The target is an ADP-ribose pyrophosphatase from Methanocella, possibly just one domain of it. Its sequence is: MVERFIVACYGIVLKDHCLLMVRQGKGHWAGKWILPGGKLESGETLEACVEREIFEETCCRAKAVRQLATISSYSPESLFEKQVVLVFYLCEYLEGEPVRGDGVRAAAWIGEDQFTRLAINETVPQQVFNAVSSACLDTSRFPAVFFNFAGPRGEPLQVK

The site is a largely helical surface with neighbouring strands and loops. A 64-residue minibinder is modelled against it, starting from: MSLFSWGSSILKAMQVRMRRMFRRLTKEQGLSPEEAIERVALEVLGNANEESLEAAREFLKDYM

Structure prediction before any mutation:
């Protein structure tokens, strides 16, 4: 049987030392604070996907600058039971103020102290935390150990 | 881009998350410390190569 594969794109958008985040409404991460993003649609580039999702979910405009990480994840607890490829982009903020949009419970600029509390309380999923961490840590001081976010080949990682 | 001065806060949160995962794996799921270190390295550091395993051991040494 051929498994379904989903590509989802997420954006790291910064303004004034704050990170743009959304609280997911439904899905695997319902109720968690994550990056704005979502599923790639037919006919769009990865960059167009993340830019569209940022606007749809937050009403902010941002430009995809470069990929930071690509993670393969399997989620048997979701209704989809499928392989998900998560692509994380560094994005340049252009304009707009966060207002919750389609499919999210909240959209906000999250500062350092609040992000740290959310991360410690596990309100930020591990894959999202890993992506933000890769954007924050100086790679010259933390070589491959902190920036090797691809999951192990053929074995899904599960955190209960 | 001078994106983040959050490095120390991120490392603090990372250590807390690693410690909690290690405790769940060993105390609640019955993994050996070695199995738990490997799982933590995979989940938090992205792989279980020698460098990642050593880093995970160093972060968790006081909790093993």
């Amino acid at each position: 049987m051929v498994e379904r594969f989903i590509v989802a794109c997420y954006g790291i958008v910064l303004k004034d030392h704050c990170l743009l985040m959304v609280r997911q409404g439904k899905g695997h991460w319902a109720g968690k604070w994550i990056l704005p993003g979502g599923k790639l649609e037919s006919g769009e580039t990865l960059e167009a996907c993340v830019e569209r999702e940022i606007f749809e979910e937050t009403c902010c405009r941002a430009k995809a600058v470069r990929q930071l990480a690509t993670i393969s994840s399997y989620s048997p607890e979701s209704l989809f039971e499928k392989q998900v490829v998560l692509v994380f982009y560094l994005c340049e903020y252009l304009e707009g103020e966060p207002v919750r949009g389609d499919g999210v419970r909240a959209a906000a600029w999250i500062g350092e102290d609040q992000f740290t509390r959310l991360a410690i309380n596990e309100t930020v999923p591990q894959q999202v935390f890993n992506a933000v961490s890769s954007a924050c840590l100086d790679t010259s001081r933390f070589p491959a150990v902190f920036f090797n976010f691809a999951g192990p080949r053929g074995e899904p990682l599960q955190v209960k | 881009m001078s994106l983040f001065s959050w490095g120390s806060s991120i490392l603090k949160a990372m250590q807390v998350r690693m410690r909690r995962m290690f405790r769940r794996l060993t105390k609640e799921q019955g993994l050996s410390p070695e199995e738990a270190i490997e799982r933590v390295a995979l989940e938090v550091l992205g792989n279980a190569n020698e460098e990642s395993l050593e880093a995970a051991r160093e972060f968790l040494k006081d909790y093993m």

All structures and binding outcomes here come from computation rather than experiment. Each round alters the running best, initially the starting design. Every replacement is in the binder, and every contact partner named is in the target.

Round 1. Binder Trp6 sits among target Leu19, Gly111, Glu112, Phe115 and Cys136, while loop residue Gly46 grazes Asn148 and Phe149. Is predicted binding lower or higher after changing tryptophan 6 to lysine and glycine 46 to serine?

Result: Much lower. The binder repositions, Lys6 finds no stable partner, and Ser46 only brushes Asn130. A charged, flexible chain probably cannot fill the ring's largely nonpolar seat.

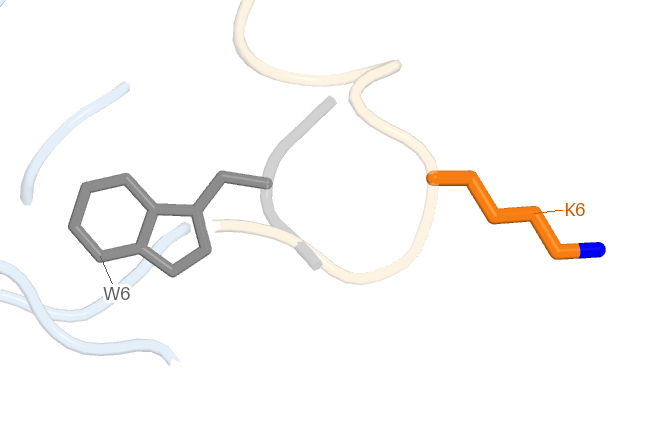
Tryptophan 6 to lysine, with the old binder overlaid on the new pose and no target residue near enough to draw; close-ups show old side chains gray, new ones orange and target residues blue. Here and below, any dashes link polar atoms that lie close in one sampled model; the text counts only contacts that most of the models share.

Round 2. Binder Leu3 rests against Leu14. Arg17 hydrogen-bonds to Gln126 and the backbones of Ala119 and Val124, and lies against Phe129. Does changing leucine 3 to glycine and arginine 17 to tyrosine sacrifice predicted binding strength?

Result: Yes, severely. The binder can no longer be placed reliably, so its contacts are unknown. Tyrosine plausibly cannot reproduce arginine's fan of hydrogen bonds, and glycine removes a hydrophobic side chain too.

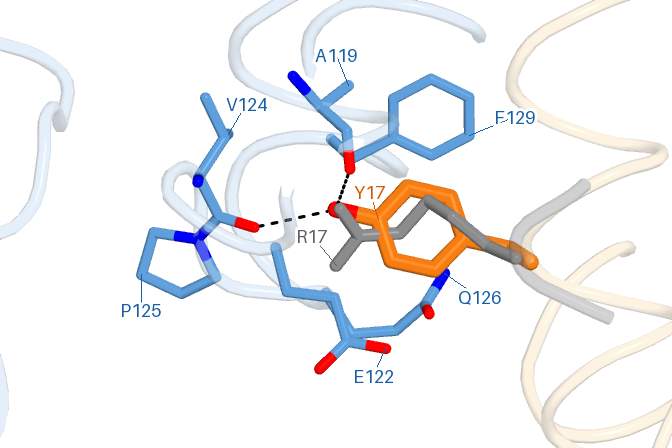
Arginine 17 to tyrosine, with target Ala119, Val124, Gln126 and Phe129.

Round 3. Binder Leu11 meets Leu137 and Phe142, Ala13 meets Phe129, and Glu43 makes a backbone hydrogen bond to Asn130. If you tried leucine 11 to glutamine, alanine 13 to lysine and glutamate 43 to arginine, what would you anticipate for binding?

Result: A steep predicted decline, again without a trustworthy pose. Placing polar groups against two hydrophobic patches is a likely cause.

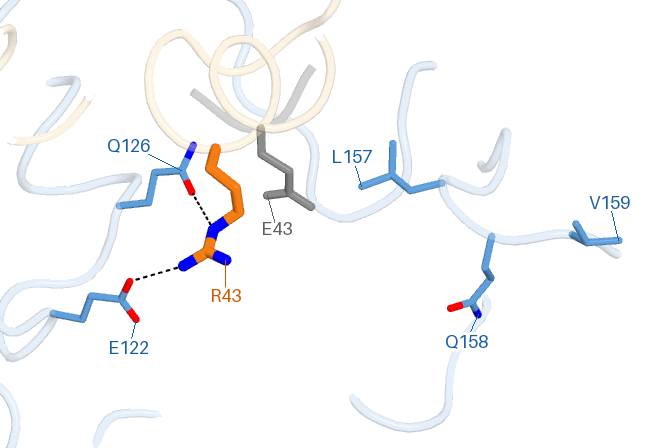
Glutamate 43 to arginine, with target Glu122, Gln126 and Gln158.

Round 4. Binder Phe4 leans on Leu14 and Glu51 on Val145, while Val44 skims Gln126, Asn130 and Phe149. Does changing phenylalanine 4 to isoleucine, valine 44 to alanine and glutamate 51 to glycine weaken modelled binding?

Result: No, it looks unaffected, and the running best stays. In an altered pose, Ile4 and Ala44 make only faint contact and Gly51 nothing lasting. Binder Arg20 trades packing against Ile120 for a salt bridge to Glu122. The three original side chains appear dispensable.

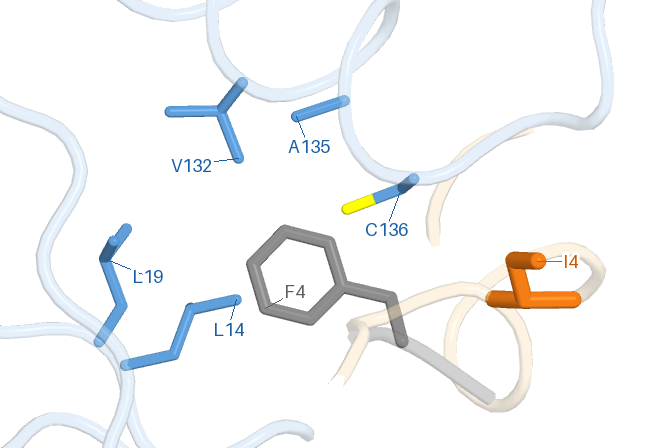
Phenylalanine 4 to isoleucine, with target Leu14, Leu19 and Cys136.

Round 5. Binder Leu3 contacts Leu14, Glu43 bonds through its backbone to Asn130, and Leu45 covers Val145 and Phe146. Could you say whether leucine 3 to alanine, glutamate 43 to asparagine and leucine 45 to methionine tend to improve or spoil predicted binding?

Result: They tend to spoil it. All three contacts fade: Ala3 just reaches His17, Asn43 grazes Gln126 and Asn130, and Met45 grazes Val145. These losses apparently outweigh new bonds from binder Trp6 to the His17 backbone and from Arg20 to Glu122.

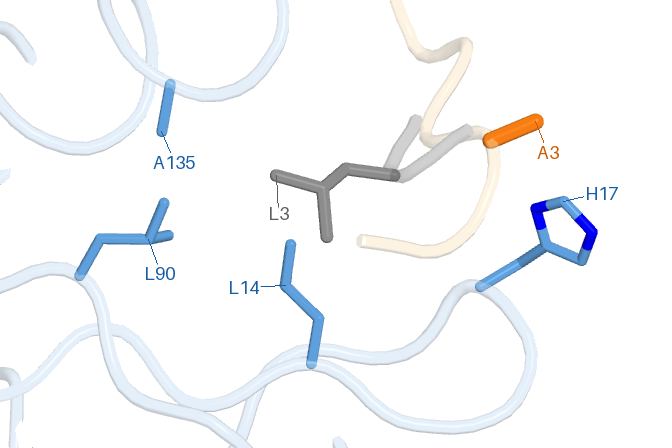
Leucine 3 to alanine, with target Leu14, His17 and Ala135.

Round 6. Binder Glu43 has its backbone bond to Asn130, and Gly46 and Asn49 both brush Asn148. Is computed binding lower or higher after changing glutamate 43 to arginine, glycine 46 to lysine and asparagine 49 to aspartate?

Result: Lower. Arg43 keeps the backbone bond, Lys46 makes glancing contacts, and Asp49 has no steady partner. The contacts do not explain the drop, though the loop may need glycine's flexibility.

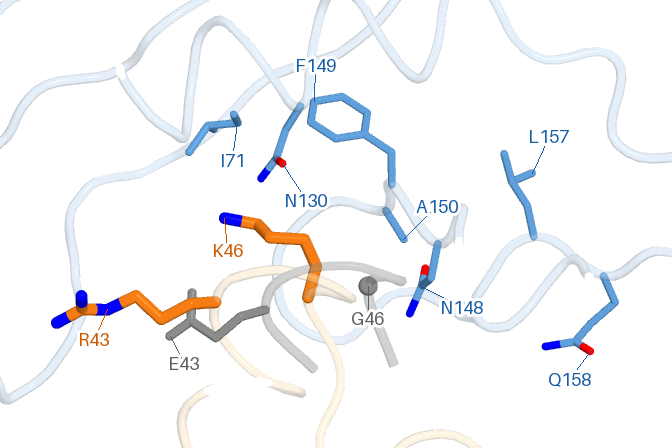
Glycine 46 to lysine and glutamate 43 to arginine, with target Asn130, Asn148 and Ala150.

Round 7. Binder Ser9 hydrogen-bonds to Glu112, Leu45 lies against Val145 and Phe146, and Asn47 against Asn148. Does changing serine 9 to asparagine, leucine 45 to tryptophan and asparagine 47 to lysine sacrifice predicted strength?

Result: No, strength is preserved, but the replacements are not kept. Asn9 retains the hydrogen bond, Trp45 covers the same hydrophobic pair, and Lys47 meets Val145. The first two seem to be adequate chemical stand-ins.

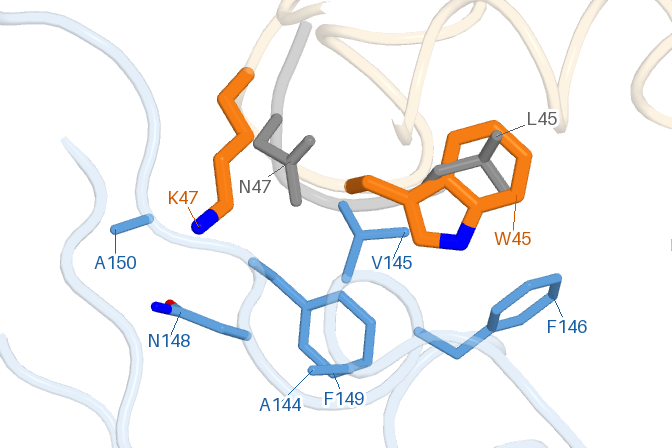
Leucine 45 to tryptophan and asparagine 47 to lysine, with target Val145, Phe146 and Asn148.

Round 8. Binder Ser9 bonds to Glu112, and Val16 nestles against Ile120. If you tried serine 9 to leucine and valine 16 to glutamate, what would you anticipate for binding?

Result: A predicted decline. Both keep their neighbours, but Leu9 loses the hydrogen bond and Glu16 sets a charge against a nonpolar side chain. Either mismatch could be responsible.

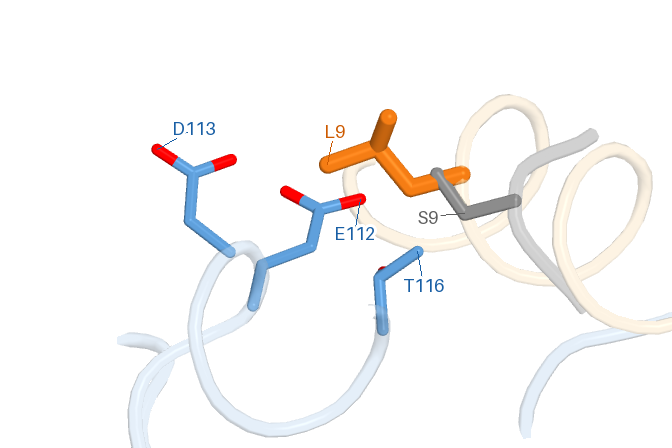
Serine 9 to leucine, with target Glu112, Asp113 and Thr116.

Round 9. In the binder's second helix, Val44 skims Gln126, Asn130 and Phe149, and Leu45 contacts Val145 and Phe146. Does changing valine 44 to asparagine and leucine 45 to phenylalanine weaken modelled binding?

Result: No, it strengthens it, and this becomes the running best. Asn44 hydrogen-bonds to Gln126, and Phe45 settles against Pro143. Firmer contact at 44 and a ring against proline may both help. The Trp6 bond to His17 and the Arg20 salt bridge reappear, but they also accompanied the decline in round 5.

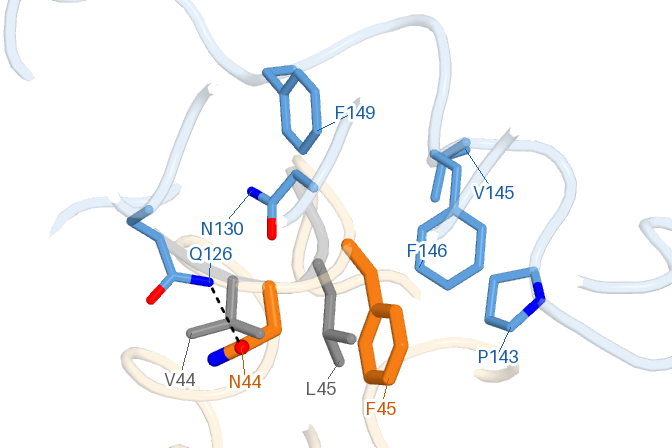
Leucine 45 to phenylalanine and valine 44 to asparagine, with target Gln126, Pro143, Val145 and Phe146.

Round 10. Binder Phe4 now touches Leu14 and Cys136, Gln29 has no regular partner, and Asn44 bonds to Gln126. Could you say whether phenylalanine 4 to serine, glutamine 29 to glutamate and asparagine 44 to phenylalanine tend to improve or spoil predicted binding?

Result: They tend to improve it, and all are carried into the new running best. Phe44 lies against Gln126, as does binder Glu43. Ser4 only grazes Cys136, Glu29 stays unengaged, and binder Arg24 loses its salt bridge to Glu122. Broader packing around Gln126 may outweigh the lost hydrogen bond, though no replacement is tested alone.

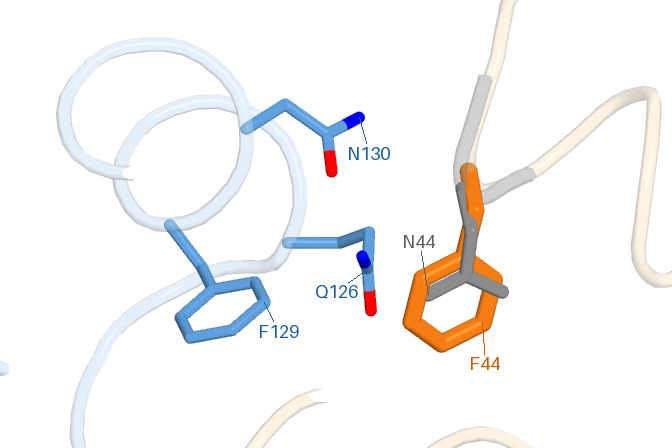
Asparagine 44 to phenylalanine, with target Gln126, Phe129 and Asn130.

Round 11. Binder Met1 brushes Leu14, and Ser52 makes no consistent contact. Is predicted binding lower or higher after changing methionine 1 to glutamine and serine 52 to asparagine?

Result: Neither; it is essentially the same, and the running best stands. Gln1 rests on Leu14, binder Trp6 loses Leu19, and Asn52 remains free. Both replaced positions seem peripheral.

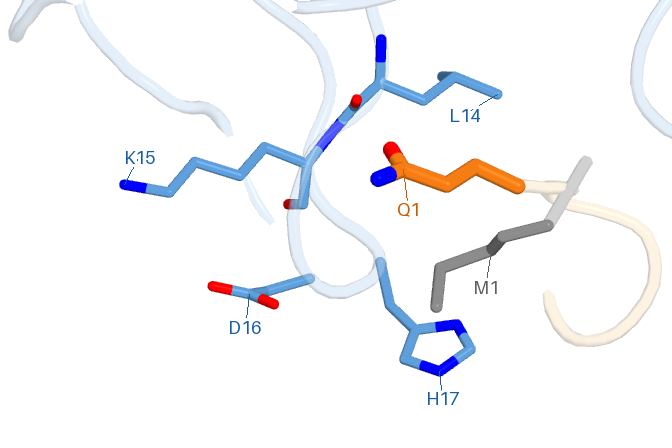
Methionine 1 to glutamine, with target Leu14, Lys15 and His17.

Round 12. Binder Trp6 fills its pocket and bonds to the His17 backbone. Arg20 bonds to the Ile120 backbone and pairs with Glu122, while Glu43 contacts Gln126 and Asn130. Does changing tryptophan 6 to tyrosine, arginine 20 to phenylalanine and glutamate 43 to glutamine sacrifice computed strength?

Result: Yes, a great deal. Tyr6 still occupies the pocket, bonding to the Ile110 backbone instead, and Gln43 keeps its contacts. Phe20, however, scarcely reaches Ile120. Losing arginine's polar links is the likeliest cause, although binder Leu3 also leaves Leu14 and Ile10 leaves Cys136.

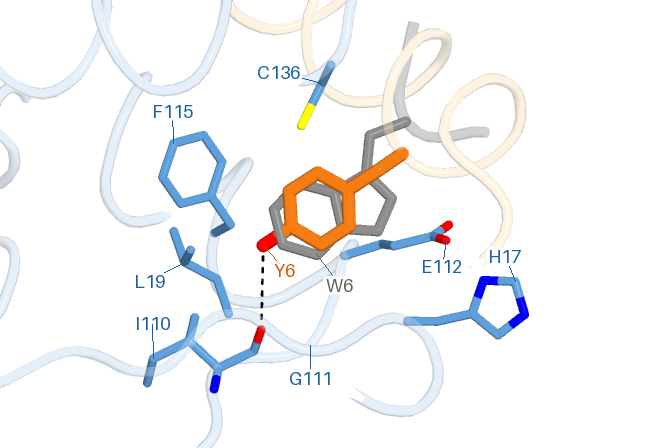
Tryptophan 6 to tyrosine, with target His17, Leu19, Ile110 and Phe115.

Round 13. Binder Leu3 touches Leu14, Ala135 and Cys136. Ile10 sits among Phe115, Phe129, Ser133, Cys136 and Leu137, and Arg17 bonds to Ala119, Val124 and Gln126. If you tried leucine 3 to phenylalanine, isoleucine 10 to glutamate and arginine 17 to methionine, what would you anticipate for binding?

Result: A large predicted decline. Phe3 adds contact with Ile12, but Glu10 brings a negative charge into a hydrophobic hollow near the like-charged Glu112. Met17 touches Ala119 and Phe129 without hydrogen bonds. The latter two replacements probably both cost.

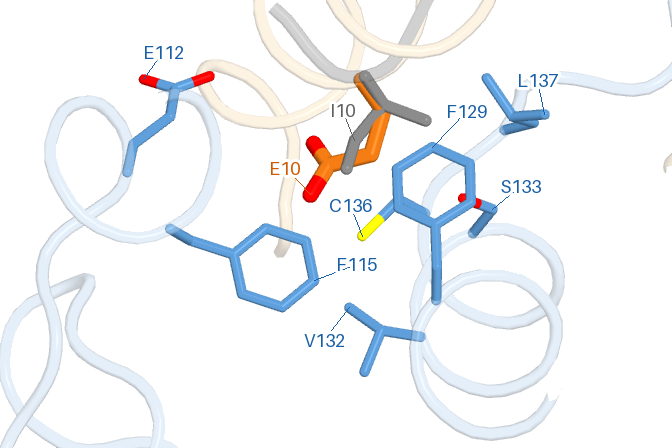
Isoleucine 10 to glutamate, with target Glu112, Phe115, Phe129 and Leu137.

Round 14. Binder Met1 grazes Leu14, Trp6 lies between Leu19, Phe115 and their neighbours, and Gly46 grazes Asn148. Does changing methionine 1 to histidine, tryptophan 6 to glutamate and glycine 46 to asparagine weaken predicted binding?

Result: Yes, it does. The binder moves, His1 and Glu6 hold no stable contact, Asn46 brushes Ile71, and binder Ser9 loses its bond to Glu112. As with lysine, a charge seems ill suited to the tryptophan's pocket.

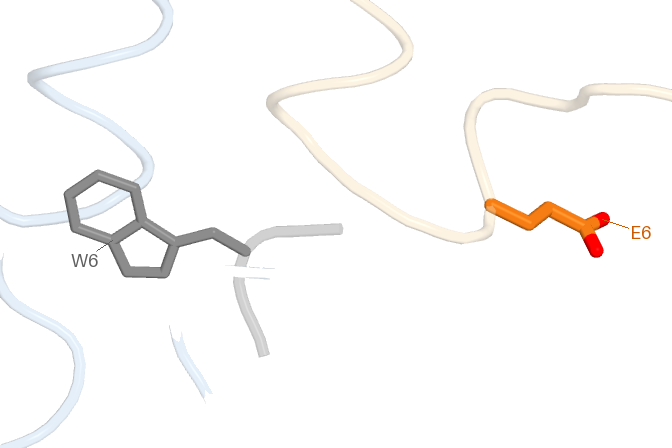
Tryptophan 6 to glutamate, with the old binder overlaid on the new pose and no target residue near enough to draw.

Round 15. Binder Gly7 skims Cys136 and Leu137, Val16 meets Ile120, and Ser52 has no steady partner. Could you say whether glycine 7 to isoleucine, valine 16 to phenylalanine and serine 52 to valine tend to improve or spoil modelled binding?

Result: They seem to do neither, and are not kept. Ile7 presses against Cys136 and Leu137, Phe16 keeps Ile120, and Val52 stays unengaged. As the binder resettles, its Trp6 loses Leu19 and Cys136, and its Leu11 swaps Phe142 for Phe149. Gains and losses probably cancel.

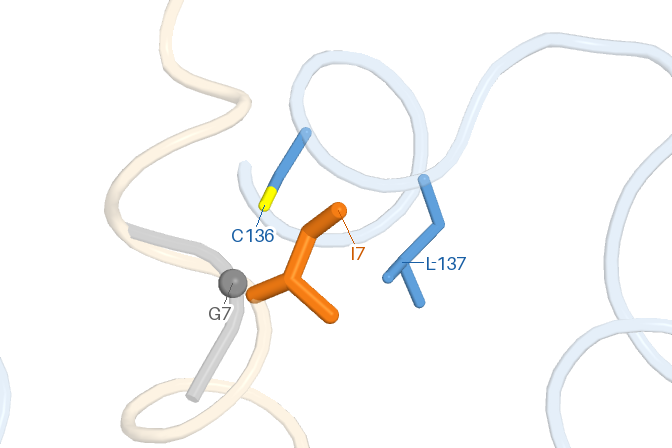
Glycine 7 to isoleucine, with target Cys136 and Leu137.

Round 16. Binder Arg17 bonds to Ala119, Val124 and Gln126 while lying against Phe129, and Asn47 brushes Ala144. Is predicted binding lower or higher after changing arginine 17 to asparagine and asparagine 47 to glycine?

Result: Lower. Asn17 retains only the bond to the Ala119 backbone, and Gly47 makes no lasting contact. Asparagine is polar but probably too short to span the site.

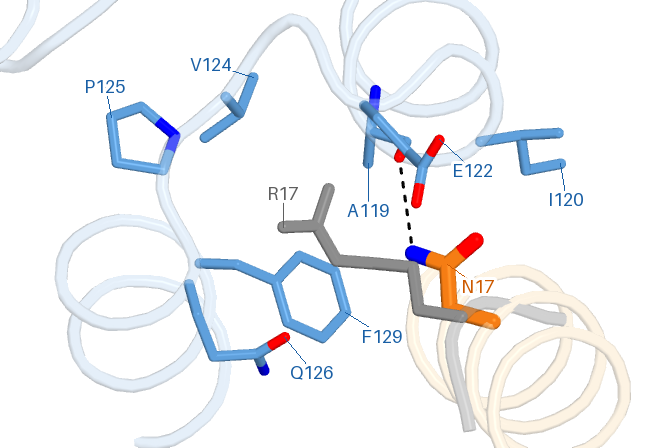
Arginine 17 to asparagine, with target Ala119, Val124, Gln126 and Phe129.

The best design overall comes from round 10 and carries Ser4, Glu29, Phe44 and Phe45. Its interface is confidently modelled, and its predicted binding is far better than the start's. Its sequence is: MSLSSWGSSILKAMQVRMRRMFRRLTKEEGLSPEEAIERVALEFFGNANEESLEAAREFLKDYM

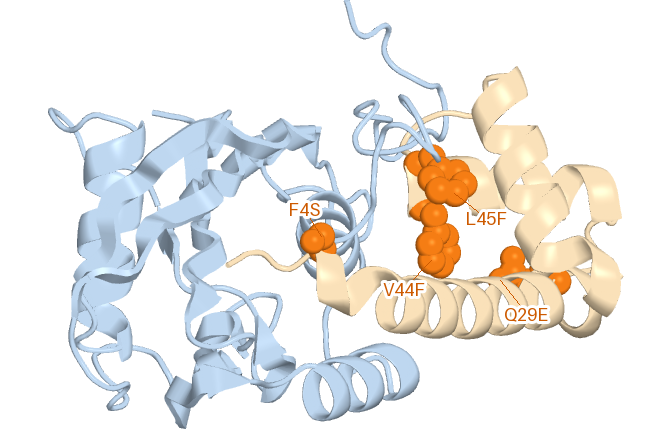
The final complex, with the target pale blue, the binder pale orange and side chains differing from the start as orange spheres.

Since replacements always come in groups, lessons about single positions are inferences. The predictions favor a hydrophobic face on the binder's first helix: tryptophan at 6 against target Leu19 and Phe115, isoleucine at 10 between Phe115 and Phe129, and nonpolar residues at 11, 13 and 16. Leucine at 3 extends this face toward target Leu14.

They also favor a hydrogen-bonding side chain at binder position 9 for target Glu112, and arginines at 17 and 20 to reach target backbone groups, Gln126 and Glu122. Phenylalanine at 44 against target Gln126 does well alongside phenylalanine at 45, although the latter has no firm contact in the final model. Binder positions 1, 4 and 52 appear tolerant. The predictions disfavor charges on the hydrophobic face, losing either of those arginines and, less certainly, replacing binder Gly46.